Tuning a minibinder against a bacterial cyclopropane-fatty-acyl-phospholipid synthase

Target, the synthase or one domain of it: MFEHVGAKNYLTYLQKVHHCLKDDGMFLLHTIGSNITNLSVDPWVAKYIFPHGSLPSIMQIGAATEKLFIMEDWHNFGADYSKTLMAWHNNFNHNWNELKAQYDSRFYRMWNYYLLSCASTFRTRQTQLWQIVFSKNGIKKGYQAPRL

Starting binder: SSFFMMLVAVYDPESGKLIVFSPNGEFVARYSRKSGSLEIDSSLPEEQKEMLRLQVRLYLPRLIRSS

Backbone model:
Amino acid sequence: MFEHVGAKNYLTYLQKVHHCLKDDGMFLLHTIGSNITNLSVDPWVAKYIFPHGSLPSIMQIGAATEKLFIMEDWHNFGADYSKTLMAWHNNFNHNWNELKAQYDSRFYRMWNYYLLSCASTFRTRQTQLWQIVFSKNGIKKGYQAPRL
Amino acid sequence: SSFFMMLVAVYDPESGKLIVFSPNGEFVARYSRKSGSLEIDSSLPEEQKEMLRLQVRLYLPRLIRSS
């Protein structure tokens, strides 16, 4: 029997946001996402990258925001994020001599593995990075997304 | 501690403040446009703070360009 803990948590969370947001308010949802509801991933990824449940899907976000918000903009950074993670990986290794007073070698290896594994999942388009702008009641003249 | 998979960023143009919450609704960070300061929950691990500093740069352009 499969439990829908992630989807229930999304609805509860977004109802709280709706209650607290001003009538002309907006918020940005920043999340890793999937094109497949309940995406099956290897156990290491599930344990260390998604420890609080399954990756939200387009369908789950849609269901959780239904009748609560107007979606103003949905931006997918997935491919670009792989480049960002690789840059972060390089910067982390460049600065490691300054950081190793705070972190041991086991953390160093685990963090590098995490960054490279995440970059790979975004590069292969297995996962996405979404920034979604919602408004409570809509923007009178429409939302103007920042241009590239 | 867990990495942030989902974050909500709310911007108040009158105060010039951006407030970032975890999926549980807990405060994570505050940015003040007027002072330029970024305040991150001091109890967070340093690697999560570094990741969050990067992510705030992605949030601000989405929210603050509405006049």
């Amino acid at each position: 029997m499969f439990e829908h803990v992630g989807a229930k948590n999304y609805l509860t969370y977004l109802q709280k946001v709706h209650h607290c947001l001003k009538d002309d308010g907006m918020f940005l949802l920043h999340t890793i996402g999937s094109n497949i509801t309940n995406l099956s991933v290897d156990p290491w990824v599930a344990k260390y990258i998604f420890p609080h449940g399954s990756l939200p899907s387009i369908m789950q976000i849609g269901a959780a925001t239904e009748k609560l918000f107007i979606m103003e903009d949905w931006h997918n950074f997935g491919a670009d994020y792989s480049k960002t993670l690789m840059a972060w990986h390089n910067n982390f290794n460049h600065n490691w001599n300054e950081l190793k007073a705070q972190y041991d070698s086991r953390f160093y290896r685990m963090w590098n593995y995490y960054l490279l594994s995440c970059a790979s999942t975004f590069r292969t388009r297995q996962t996405q990075l979404w920034q979604i702008v919602f408004s409570k009641n809509g923007i009178k003249k429409g939302y103007q997304a920042p241009r590239l | 501690s867990s990495f942030f998979m989902m974050l909500v960023a709310v911007y108040d143009p009158e105060s010039g403040k951006l407030i970032v919450f975890s999926p549980n609704g807990e405060f994570v960070a505050r940015y003040s446009r007027k002072s330029g300061s970024l305040e991150i929950d001091s109890s967070l691990p340093e690697e999560q703070k570094e990741m969050l500093r990067l992510q705030v740069r992605l949030y601000l352009p989405r929210l603050i360009r509405s006049s």

All structures and binding effects here are model predictions, and experiments might show something different.

The first mutant is Glu46Arg, in the binder's helix, where the glutamate only grazes target Tyr103. It ranks higher than the starting binder and becomes the parent sequence, on which the next swaps are made. The arginine merely brushes target Gln102 and Tyr103, while binder Gln55 moves its hydrogen bond from target His30 to Tyr81. The swap reverses a charge, but no salt bridge appears, and the contacts do not clearly explain the gain.

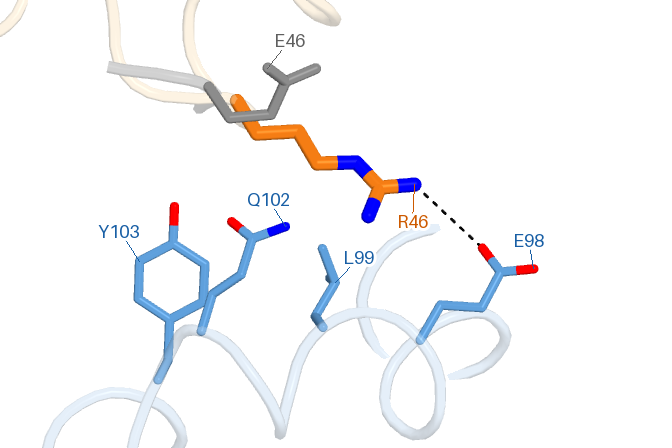
Glu46Arg near target Glu98, Leu99, Gln102 and Tyr103, with the old side chain in gray, the new one in orange and target residues in blue. Dashes in these pictures mark polar contacts in a single prediction; only those that persist from model to model count as bonds in the text.

Ser66Gln alters the binder's C-terminal tail, where the serine has only a faint contact with target Gln144. Predicted affinity is essentially unchanged, and the swap is set aside. The longer glutamine lies against target Met26, Tyr143 and Gln144 and hydrogen bonds to the Gln144 backbone. Ordering a flexible tail may cost about as much as these contacts return.

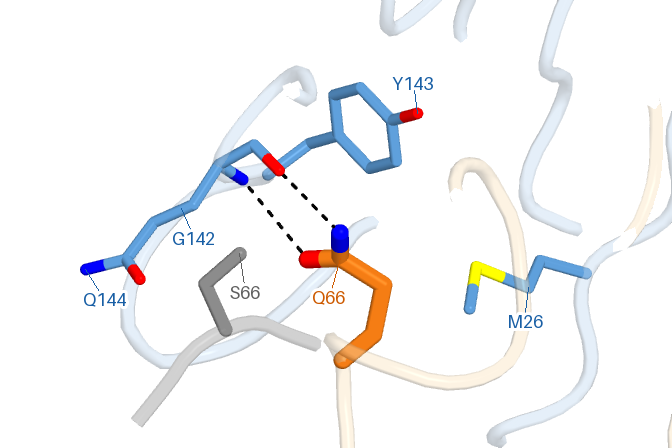
Ser66Gln, with the old binder overlaid on the new pose, beside target Met26, Gly142, Tyr143 and Gln144.

On the binder's first strand, Met6Phe replaces a methionine nestled among target Tyr10, Leu29, Thr31 and Pro56. The mutant ranks about the same, so methionine stays. The ring keeps most of those neighbors and trades Pro56 for Phe50, which suggests that this greasy site accepts either shape.

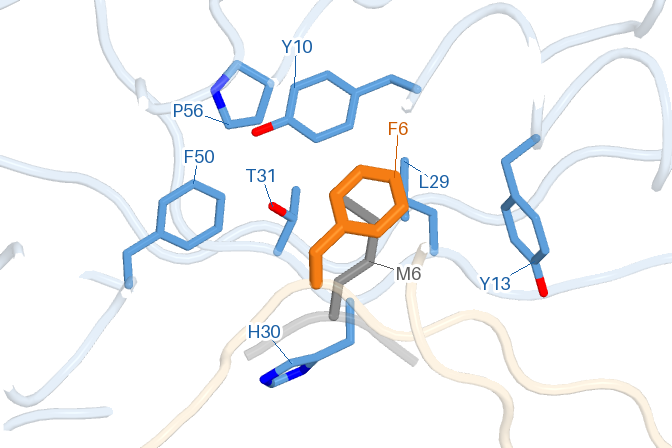
Met6Phe among target Tyr10, Tyr13, Leu29, His30, Thr31, Phe50 and Pro56.

Pro23Ala/Tyr59Phe combines two swaps. The binder's loop proline barely reaches target Tyr13, and its helix tyrosine rests on target Leu28 and His30. Predicted affinity increases, and both swaps enter the parent sequence. Ala23 is as marginal as the proline was, while Phe59 keeps both partners and adds target Gln131. Dropping the hydroxyl may let the ring sit more comfortably on the target's strands, but alanine also frees the loop backbone, and the two effects cannot be separated.

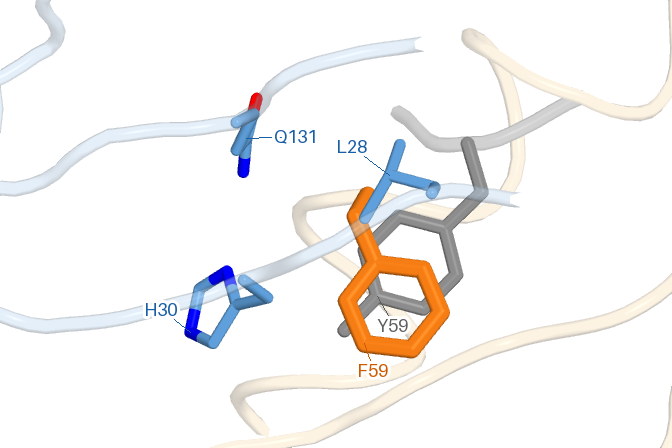
Tyr59Phe with target Leu28, His30 and Gln131.

Phe4Leu changes a residue near the binder's N-terminus whose ring lies against target His30, Thr31, Ile32 and Leu129. This mutant is expected to be a weaker binder and is discarded. Leucine gives up that patch and only skims target Tyr81 and Tyr114, and binder Met6 loses touch with target Tyr10. Leucine is hydrophobic too, so the size and flat shape of the ring are probably what is missed.

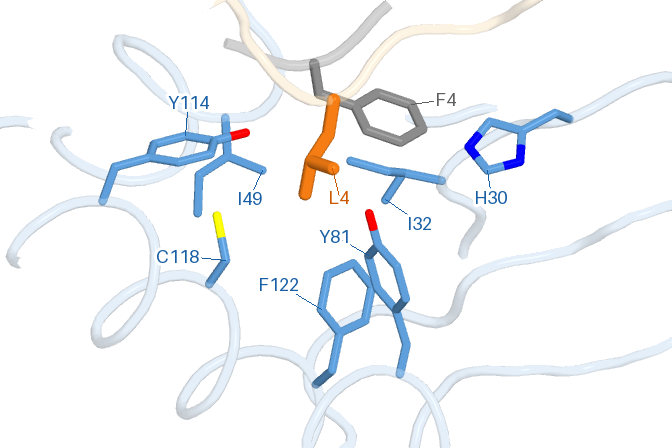
Phe4Leu amid target His30, Ile32, Ile49, Tyr81, Tyr114, Cys118 and Phe122.

In the binder's helix, Gln55Leu removes an amide that sits against target His30 and hydrogen bonds to both His30 and Tyr81. The ranking holds steady, and the parent sequence is kept. Leucine makes only light contact with target His30 and Tyr114, and the binder shifts its pose, gaining some contacts and losing others. The hydrogen bonds may be worth little on balance, since polar groups must shed water to form them.

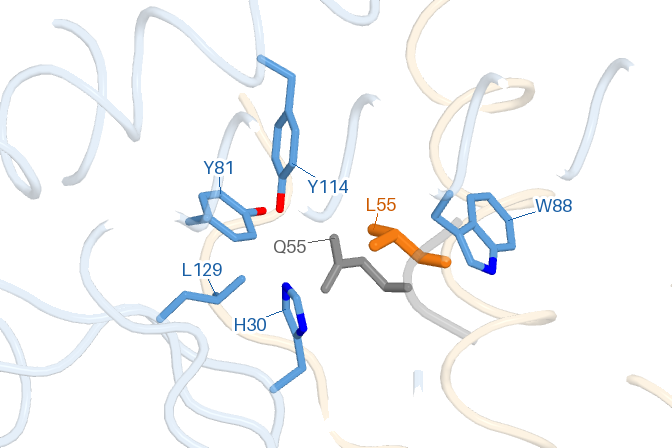
Gln55Leu with target His30, Tyr81, Trp88, Tyr114 and Leu129.

Val10Met/Tyr11Trp/Arg65Asn/Ser66Gln changes both the first strand and the tail. Binder Val10 hardly reaches target Leu21, Met26 and Phe27, and Tyr11 just grazes target Met26. Binder Arg65 hydrogen bonds to the backbone of target Gln144, and Ser66 has no lasting partner in this parent. The mutant ranks better, and all four swaps are carried forward.

Met10 now settles against target Val17, Cys20 and Leu21. Trp11 lies on target Met26 and pairs with it backbone to backbone, extending the pairing between binder and target strands. Asn65 has no stable contact, and Gln66 takes over the bond to target Gln144 while resting on Met26 and Tyr143. Since Ser66Gln alone was neutral in an earlier parent, better hydrophobic filling along the strand is a plausible cause, though no single swap can be credited.

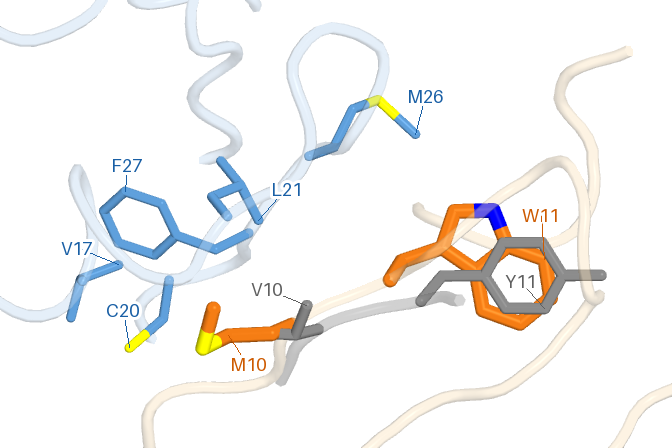
Val10Met/Tyr11Trp against target Val17, Cys20, Leu21, Met26 and Phe27.

Gln55Phe returns to the helix glutamine, which in the current parent leans on target His30. The mutant is expected to bind about as well and is not adopted. Phenylalanine leans on the same histidine, while binder Leu58 loses contact with target Tyr81. With glutamine, leucine and phenylalanine performing alike, this position seems to have little chemical preference.

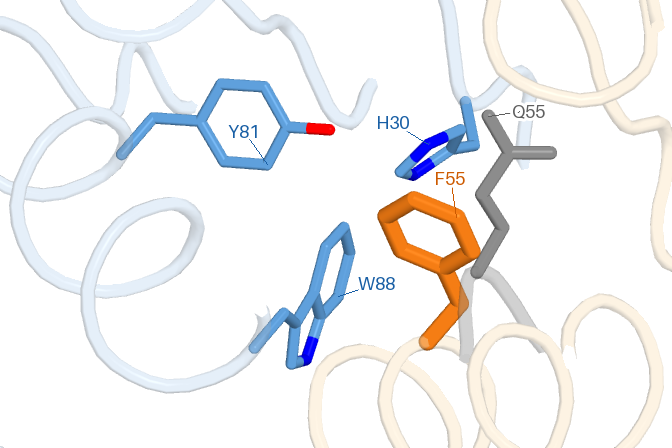
Gln55Phe beside target His30, Tyr81 and Trp88.

Ala23Trp puts a large ring in the binder loop, where alanine touches target Met1 and shares a backbone hydrogen bond with it. Predicted affinity stays level, so alanine remains. Tryptophan rests on target Tyr10 and Tyr13 instead, and binder Met6 parts from target Phe2. The new aromatic contacts may simply offset those lost at the target's N-terminus.

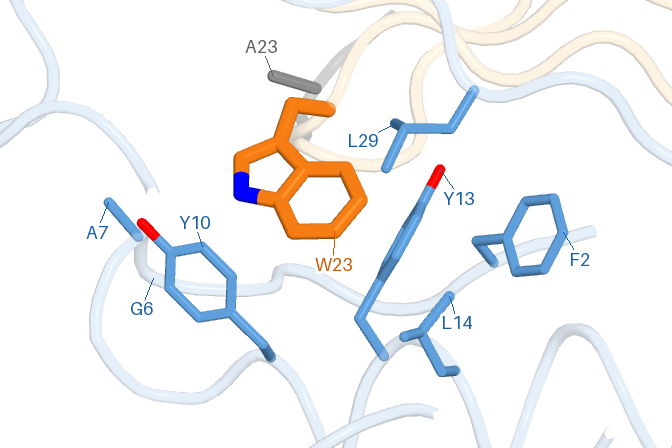
Ala23Trp near target Phe2, Gly6, Ala7, Tyr10, Tyr13, Leu14 and Leu29.

Met10Trp/Leu63Val enlarges a strand residue that contacts target Val17, Cys20 and Leu21, and shrinks a helix residue that covers target Met26 and Leu28. It ranks lower, and neither swap is kept. Val63 retains both partners, but Trp10 loses target Val17, and the backbone bond between binder Trp11 and target Met26 disappears. A rigid, bulky ring may pry this end of the strand loose, although valine, which suits helices less well than leucine, could share the blame.

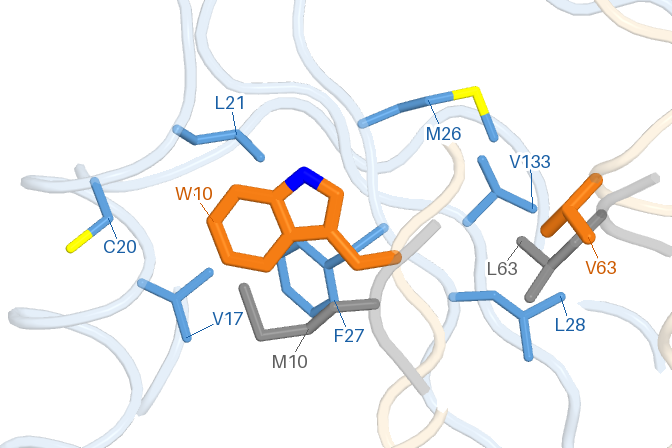
Met10Trp/Leu63Val with target Val17, Cys20, Leu21, Met26, Phe27, Leu28 and Val133.

Ser1Thr adds a methyl group to the binder's first residue, which has no regular contact with the target. The ranking is about the same, and serine is retained. Threonine only brushes target Tyr48, probably too lightly to matter at a loose chain end.

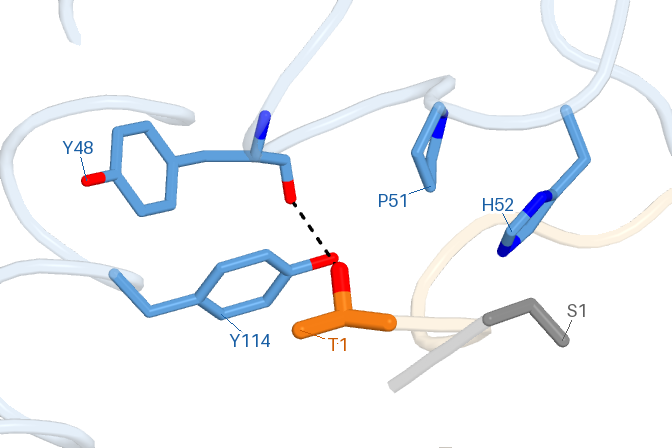
Ser1Thr near target Tyr48, Pro51, His52 and Tyr114.

Glu47Asp shortens a helix side chain that lies along target Phe107 and Trp111. Predicted affinity neither rises nor falls appreciably, leaving the parent sequence as it is. Aspartate keeps the charge and touches target Met110 instead, so the glutamate's contact with those rings appears replaceable.

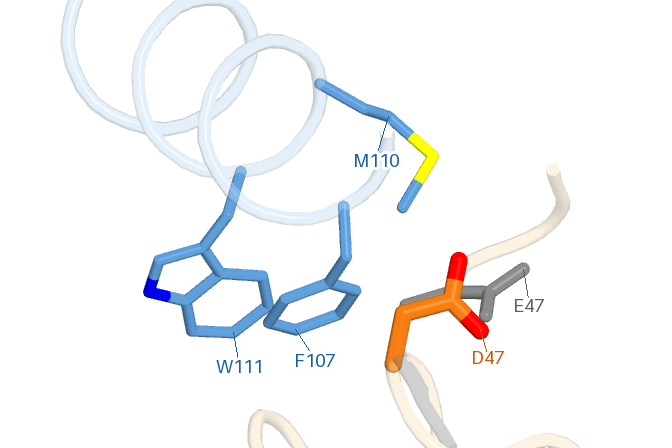
Glu47Asp beside target Phe107, Met110 and Trp111.

Leu63Met changes the helix leucine over target Met26 and Leu28, this time with no accompanying swap. The mutant ranks alongside the parent, and leucine stays. Methionine keeps both partners and also reaches target Phe27 and Val133, while binder Glu14 gains a salt bridge to target Lys22 and a few contacts lapse elsewhere. Leucine may already cover the part of this hydrophobic patch that counts.

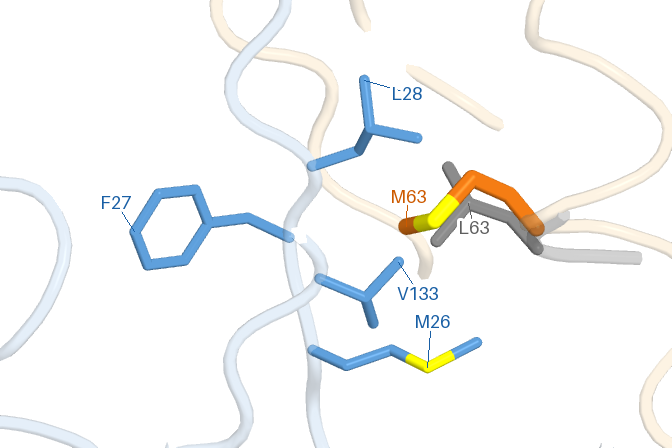
Leu63Met against target Met26, Phe27, Leu28 and Val133.

Met51Gln puts a polar side chain of similar length in place of a helix methionine that rests on target Trp111. Predicted affinity is little changed, and the swap is dropped. Glutamine finds no steady partner, but binder Met5 picks up target Leu55 and Pro56, and binder Gln55 bonds to target Tyr81. Either these compensate or the methionine's contact contributes little.

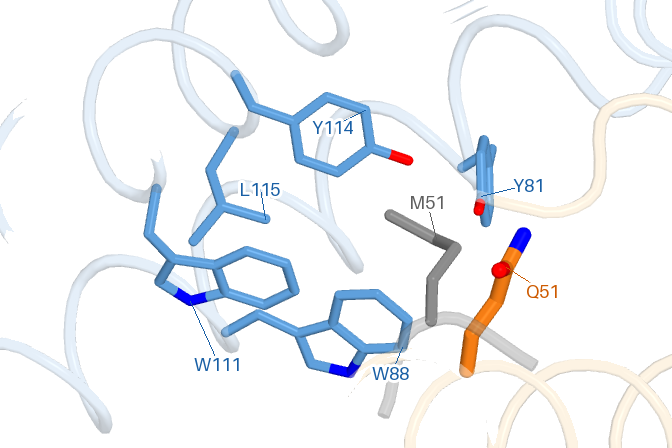
Met51Gln near target Tyr81, Trp88, Trp111, Tyr114 and Leu115.

On the binder's second strand, Phe21Trp enlarges a ring that scarcely touches target Tyr13. The mutant is expected to be neither a stronger nor a weaker binder, so phenylalanine remains. Tryptophan gets no better hold on that tyrosine, suggesting that the position is too peripheral for added bulk to help.

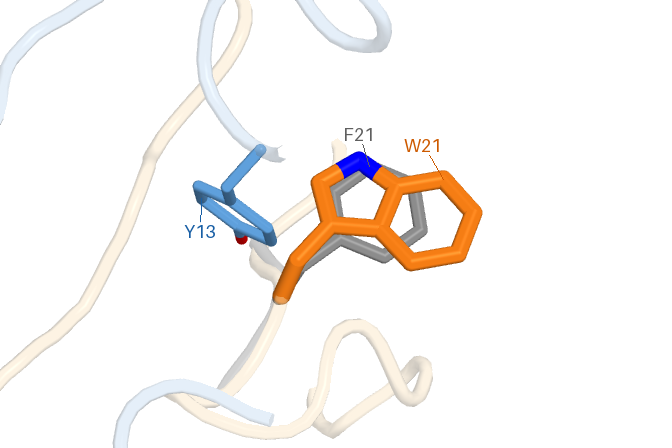
Phe21Trp beside target Tyr13.

Phe3Ala strips the ring from an N-terminal binder residue that lies against target Trp111 and Tyr114. It ranks about level with the parent sequence, which is retained. Alanine makes no lasting contact, while binder Met51 gains target Trp88. Unlike its neighbor Phe4, this ring seems dispensable, perhaps because nearby side chains can adjust.

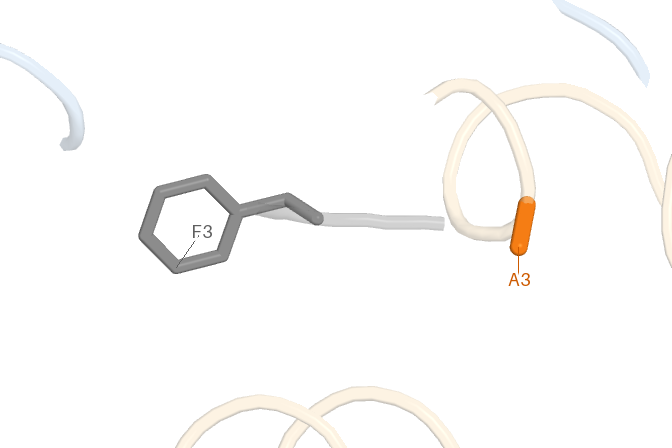
Phe3Ala, with the old binder overlaid on the new pose and no target residue close enough to draw.

Leu54Phe changes a leucine in the middle of the binder's helix that touches target Trp88. Predicted affinity increases, and the mutant becomes the parent sequence. Phenylalanine keeps Trp88 and extends to target Tyr81 and Thr84. Binder Phe3 and Met5 also gain contacts with target Tyr114, although binder Leu58 loses Tyr81. A broad ring probably spans this aromatic-rich helical surface better than leucine can.

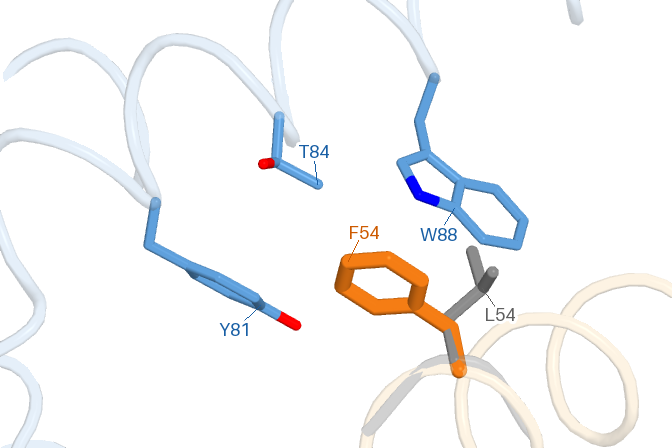
Leu54Phe, with the old binder overlaid on the new pose, against target Tyr81, Thr84 and Trp88.

The best design overall is this last parent sequence, Val10Met/Tyr11Trp/Pro23Ala/Glu46Arg/Leu54Phe/Tyr59Phe/Arg65Asn/Ser66Gln. It ranks far higher than the starting binder, and its interface is predicted with confidence.

Final binder: SSFFMMLVAMWDPESGKLIVFSANGEFVARYSRKSGSLEIDSSLPREQKEMLRFQVRLFLPRLINQS

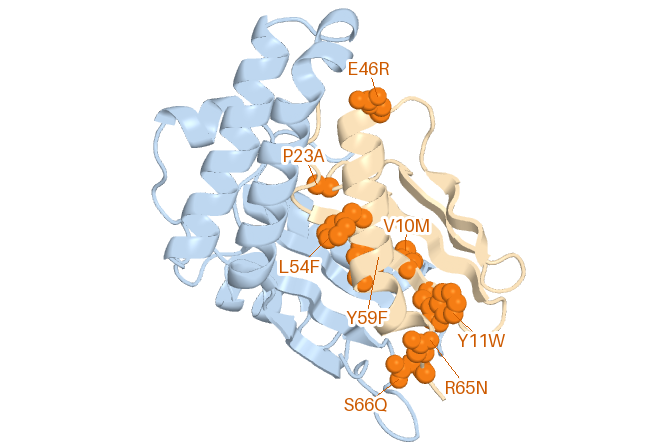
The whole final complex, with the target in pale blue, the binder in pale orange and the side chains that differ from the start as orange spheres.

For this target, the predictions favor a binder whose residues 5 to 11 pair backbone to backbone with the target stretch from Met26 to Ile32 and offer it hydrophobic side chains. Binder position 6 takes methionine or phenylalanine, and Val8 sits on target Tyr13 and Phe27. Flexible Met10, facing target Val17, Cys20 and Leu21, and aromatic Trp11, over target Met26, are favored as part of a group of swaps.

On the binder's helix, the predictions favor phenylalanine at 54, against target Tyr81, Thr84 and Trp88, and arginine at 46, for less clear reasons. Phe59, introduced together with Ala23, covers target Leu28 and His30, and leucine or methionine at 63 suits target Met26 and Leu28. Binder Arg62, never varied, supplies a polar anchor through a salt bridge to target Asp73 and hydrogen bonds to His75, Gln131 and Tyr143.

The changes to avoid are Phe4Leu, even though Phe4 is not among the main contacts in the final model, and the pairing of tryptophan at 10 with valine at 63. Binder positions 1, 3, 21, 47, 51 and 55 tolerate the swaps tried, and extra contacts at 23, 63 or 66 bring no predicted gain on their own.